The target is a bacterial DUF6504 domain-containing protein.

Target sequence: MLKKKMQVYSEKIEVTTEGEPLRPTSFTWREQNFKIERILRSWQDWKFPAGAPHRKTWRLRRHRTYFVVEATDGRTFEIYMDRKPPEPTWILYRELGN

Starting minibinder: LLEFLRRRFGNIFSDDDLREMARLVDNLDDPEAHERFREIIERRFPDPNDSLRFQEKFPDAMEEYEEEEAARQ

Co-folded model of the target and the binder:
Amino acid sequence: MLKKKMQVYSEKIEVTTEGEPLRPTSFTWREQNFKIERILRSWQDWKFPAGAPHRKTWRLRRHRTYFVVEATDGRTFEIYMDRKPPEPTWILYRELGN
Amino acid sequence: LLEFLRRRFGNIFSDDDLREMARLVDNLDDPEAHERFREIIERRFPDPNDSLRFQEKFPDAMEEYEEEEAARQ
């Protein structure tokens, strides 16, 4: 019996959002579209990135919003939006096991 | 830091919560400390949208604080 191991992908994805604050409604990963049935969790990540300088300021912290989402096909994904680039970038971090 | 938080968020959070937030801010790389910090925000903003909205703005406030501190030097 092979259990699906959690895999970290860290791949850029295209995400459709709605609302204020922005909430993901669908995303495209590896040319497949996934519709989001529900958002299970959300949180901000303010950790310092690896290799941050000694003088740690809030400007150096990550500004990521994570969402754990359930797609309509039952698969669960952890995605995040990174606010630091000139425009927000969405990443599929990993797929979570059922 | 606490005096800044009182000025900026004293209308929003109780003073007890502000003191705890100030204590936790220096230790946010610790997952347990960050979760306690988030719990204070979520208790004040039970609606997930409001909680997330505050959390998106908090880093900006801290950058303001750090700019104010640099100017005092």

All structures and binding changes described here are computer predictions, not laboratory measurements.

The first candidate, M62L in the binder's fourth helix, leaves predicted affinity about the same. Methionine lies against the target's W58, and leucine, similarly sized and also hydrophobic, keeps that contact. The starting design remains the parent.

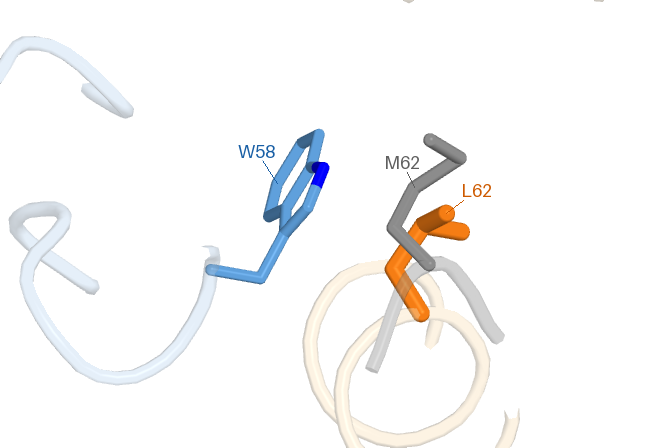
M62L beside target W58, with the old side chain in gray, the new one in orange and target residues in blue. In every panel, a dashed line is a polar contact in that particular model; the text follows the consensus of the predictions, so the two can differ.

With M62W, the binder is predicted to bind far more weakly. The contact with target W58 gives way to a complex that cannot be modelled reliably. Since methionine and leucine both fit, the bulky indole is probably too large for the space. M62 stays.

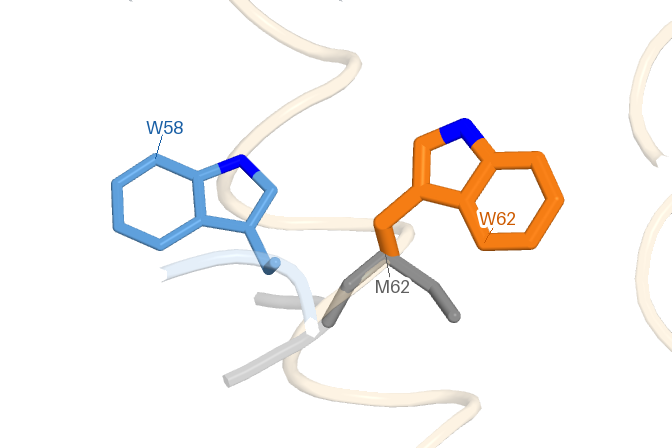
M62W and target W58.

E67D, further along the same helix, is expected to help. The glutamate has no lasting contact with the target, whereas aspartate forms a salt bridge with target R59. The charge is unchanged, so the shorter side chain presumably positions its carboxylate better. This candidate becomes the parent.

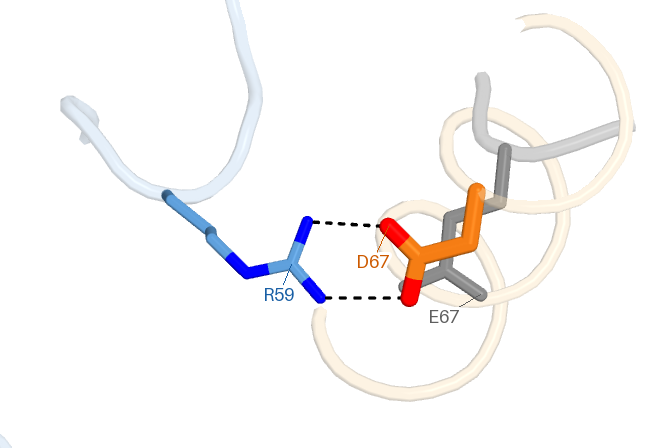
E67D and target R59.

Predicted affinity is higher with N49M, near the start of the fourth helix. Asparagine reaches only the target's P21; methionine also reaches R23, I39 and F67, a largely nonpolar surface that should suit a long, flexible hydrophobic chain. Binder E35 and E42 also gain salt bridges with target R41, which may contribute, although binder R38 now lies near that same positive charge. N49M is carried forward.

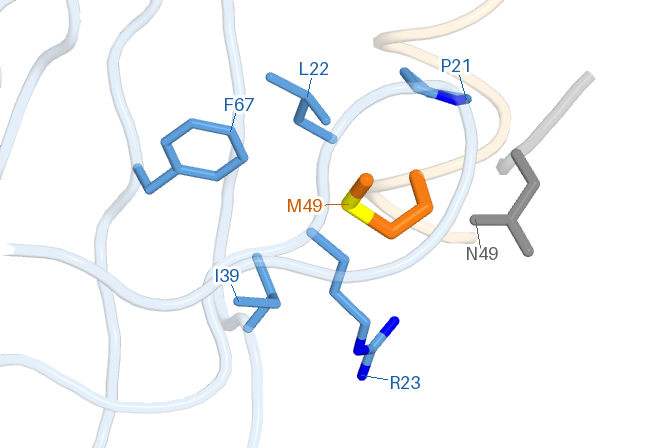
N49M with target P21, L22, R23, I39 and F67.

The swap R53A is predicted to be tolerated, without a gain. Alanine rests against target P21 just as arginine does, suggesting that the long charged end adds little at this fourth-helix position. The parent keeps R53.

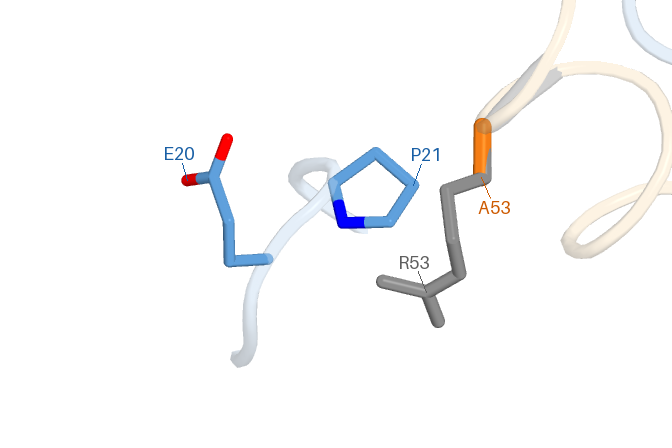
R53A near target E20 and P21.

In the third helix, H34V has a neutral predicted effect. Histidine touches target W46, while the shorter valine makes no persistent contact; elsewhere, binder V25 meets target W58. Either the histidine contact is worth little or the new one offsets its loss. The parent is unchanged.

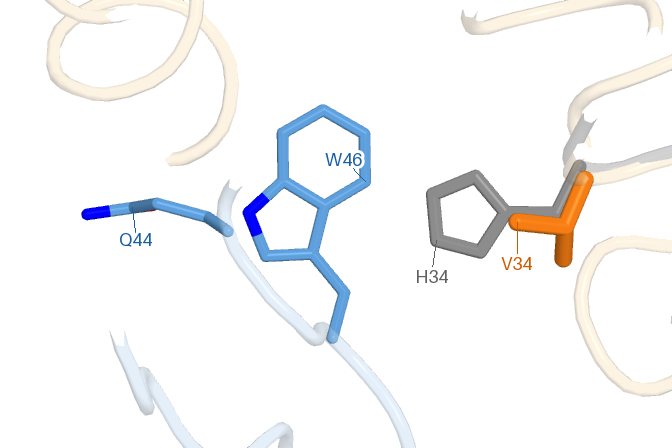
H34V near target Q44 and W46.

E56D, in the fourth helix, is expected to hurt. Glutamate lies against target P21, whereas aspartate leaves the proline and hydrogen-bonds to target Q44. The new bond apparently does not repay the lost packing, and aspartate is also generally less favorable in a helix. E56 is retained.

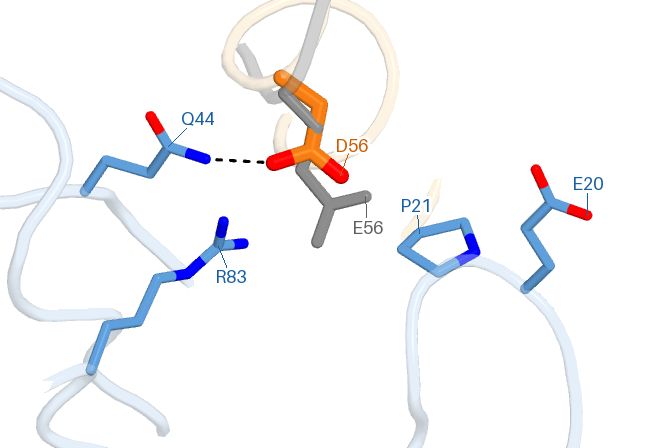
E56D with target E20, P21, Q44 and R83.

The pair R38K+E66D makes little difference to predicted affinity. In the third helix, lysine behaves like arginine, touching target W43 while holding a positive charge near target R41. In the fourth, aspartate gives up glutamate's packing against target T57 and W58 but preserves the hydrogen bond to the W58 backbone. Both swaps are conservative, though opposing effects could be hidden in the pair. Neither is adopted.

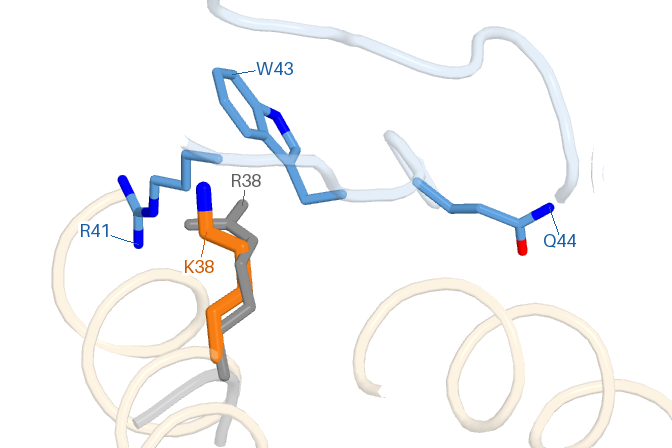
R38K with target R41, W43 and Q44.

L52E is predicted to be severely damaging. This fourth-helix leucine nestles among the target's P21, S42, T65 and F67. Glutamate still touches P21 and hydrogen-bonds to S42 and Q44, but loses T65 and F67. Taking a charge out of water is costly, and the new bonds probably cannot cover both that cost and the lost hydrophobic contact. Leucine stays.

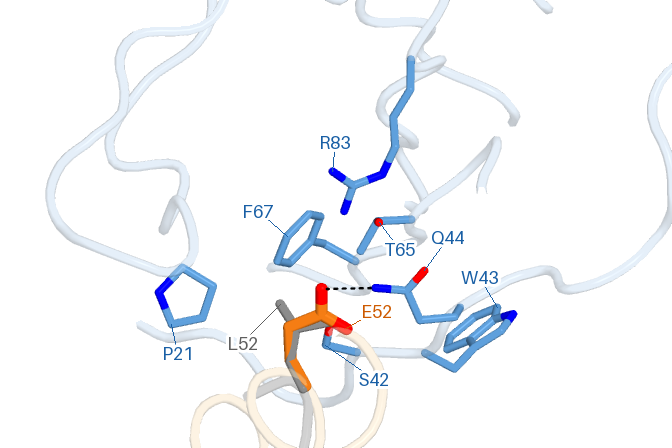
L52E with target P21, S42, W43, Q44, T65, F67 and R83.

For E66L, the predicted effect is negative. Glutamate lies along target T57 and W58 and hydrogen-bonds to the W58 backbone; leucine cannot make that bond and only grazes W58. Binder E63 takes up a bond to that backbone, but the salt bridge from binder D67 to target R59 disappears amid other shifts. Together with the earlier aspartate, this suggests that position 66 benefits from a polar tip. The swap is dropped.

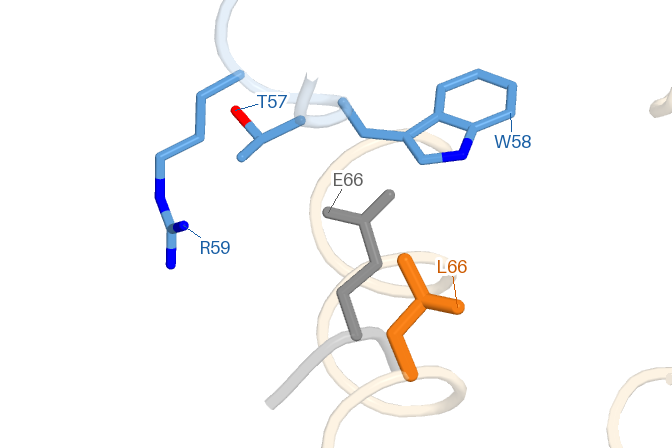
E66L with target T57, W58 and R59.

Predicted affinity is lower with E42S, in the third helix. Glutamate forms a salt bridge with target R41, whereas serine, short and uncharged, has no regular partner on the target. Losing the charge pair is the likely cause, and the parent keeps E42.

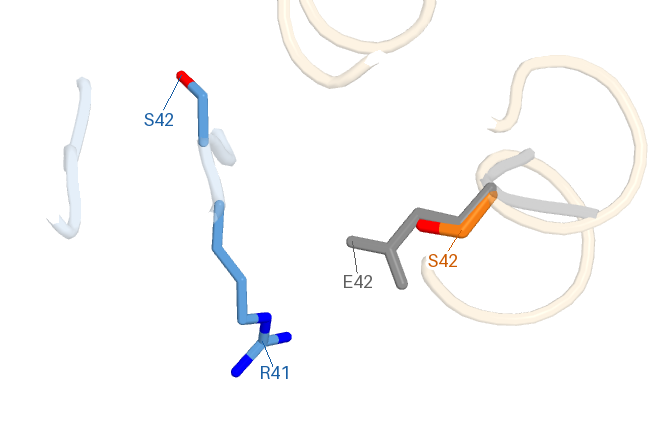
E42S near target R41 and S42.

P48F, at the beginning of the fourth helix, is expected neither to help nor to hurt. Proline sits against the target's I39, L40 and R41, and phenylalanine shifts to I39 and S42. Binder E35 and E42 lose their salt bridges with R41, but binder R38 also moves clear of that charge, and binder Q55 and E56 find new contacts. These changes may cancel out. P48 remains.

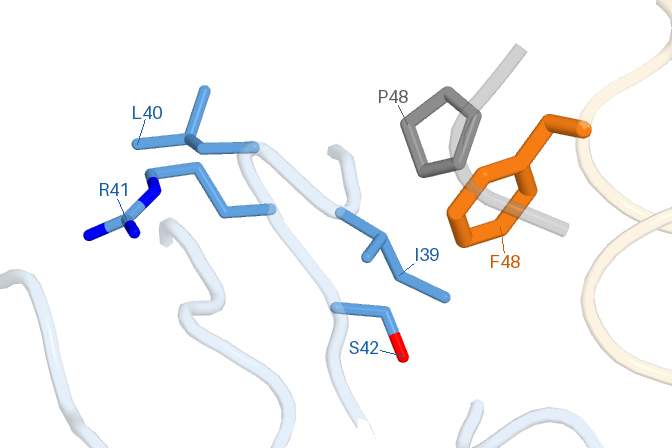
P48F with target I39, L40, R41 and S42.

With R38N+E63I, the binder is predicted to bind more tightly. Asparagine at 38 only brushes target R41 and W43, but it removes a positive charge from beside R41. Isoleucine at 63, in the fourth helix, keeps glutamate's packing against target W58 and R59 while giving up a salt bridge with R59. Less repulsion and a more hydrophobic neighbor for the tryptophan are both plausible explanations, and neither swap is tested alone. Both enter the parent.

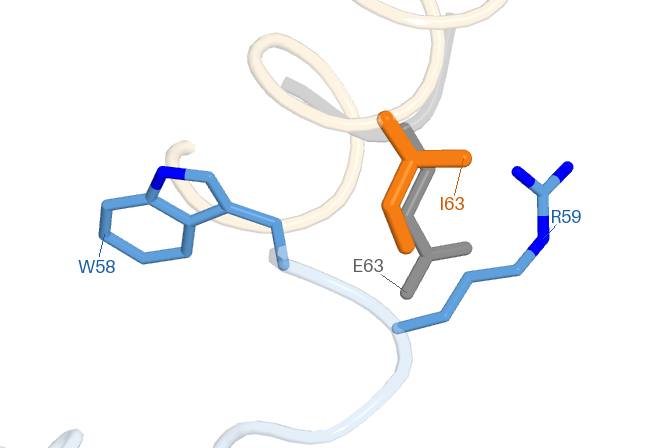
E63I with target W58 and R59.

Predicted affinity is much lower for P48N+Q55S, both in the fourth helix. Asparagine only skims target I39 and S42, in place of proline's fit against I39, L40 and R41. Glutamine at 55 contacts target W43 and W46 and hydrogen-bonds to the Q44 backbone; serine merely touches Q44. Binder D29 also loses its salt bridge with target R61, and binder M49 loses target F67. The interface appears to loosen broadly, though the blame cannot be divided between the swaps. Both are discarded.

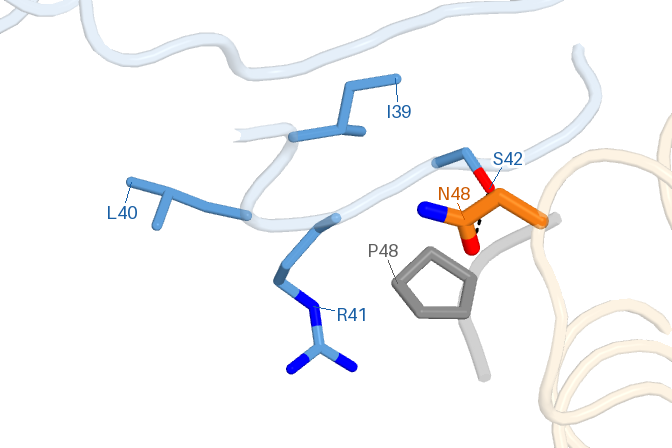
P48N with target I39, L40, R41 and S42.

The predicted effect of P59L is negative. Within the fourth helix, proline fits against the target's W46, W58 and H63. Leucine keeps the tryptophans but loses the histidine. Although proline usually disturbs a helix, its compact ring, or a bend it imposes, may suit this site. The parent retains P59.

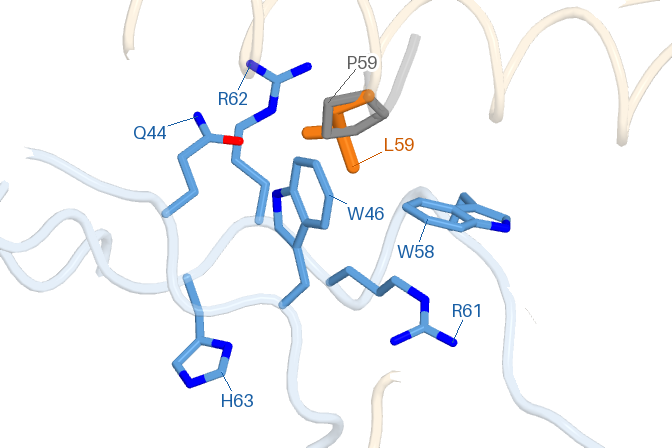
P59L with target Q44, W46, W58, R61, R62 and H63.

H34K is predicted to be advantageous. Lysine preserves histidine's contact with target W46 and adds a hydrogen bond to the backbone of target Q44, while binder L52 gains contact with target W43. A long chain ending in an amine can lie along a ring and still reach a backbone carbonyl, which may explain why lysine helps where valine changes little. The swap is kept.

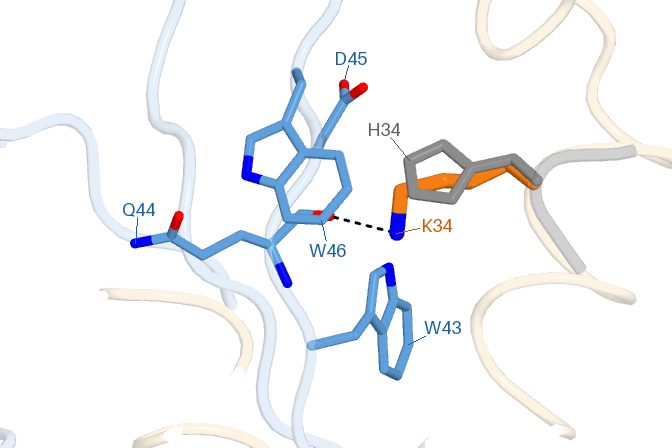
H34K with target W43, Q44, D45 and W46.

The best design overall therefore carries H34K+R38N+N49M+E63I+E67D. Its interface is modelled with confidence, and its predicted affinity is far higher than that of the starting design.

Final minibinder: LLEFLRRRFGNIFSDDDLREMARLVDNLDDPEAKERFNEIIERRFPDPMDSLRFQEKFPDAMIEYEDEEAARQ

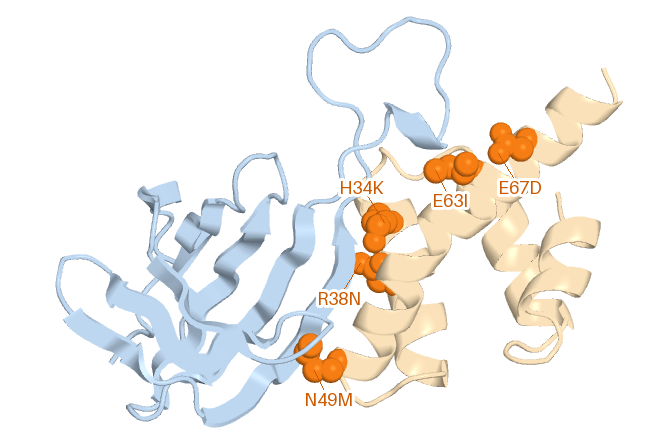
The final complex, with the target in pale blue, the binder in pale orange and the side chains that differ from the start as orange spheres.

The predictions favor a binder that covers two largely nonpolar regions of this target. Around target P21 and F67, they favor methionine at binder position 49 and leucine at 52, with glutamate at 56 also reaching P21. Around target W46 and W58, they favor proline at 59 and a medium-sized hydrophobic residue at 62. Binder L28, F37 and F58 also cover these tryptophans, though no swap tests them.

Polar groups are favored where they can reach a partner: lysine at binder position 34 for the target's Q44 backbone, a carboxylate at 66 for the W58 backbone, glutamate at 42 for R41 and aspartate at 67 for R59. Asparagine at 38 and isoleucine at 63 are supported only as a pair, while position 53 appears permissive. The predictions argue most strongly against a charge at 52, a bulky aromatic at 62, and asparagine at 48 combined with serine at 55. They also discourage shortening E56, replacing P59 with leucine, or removing the acidic groups at 42 and 66.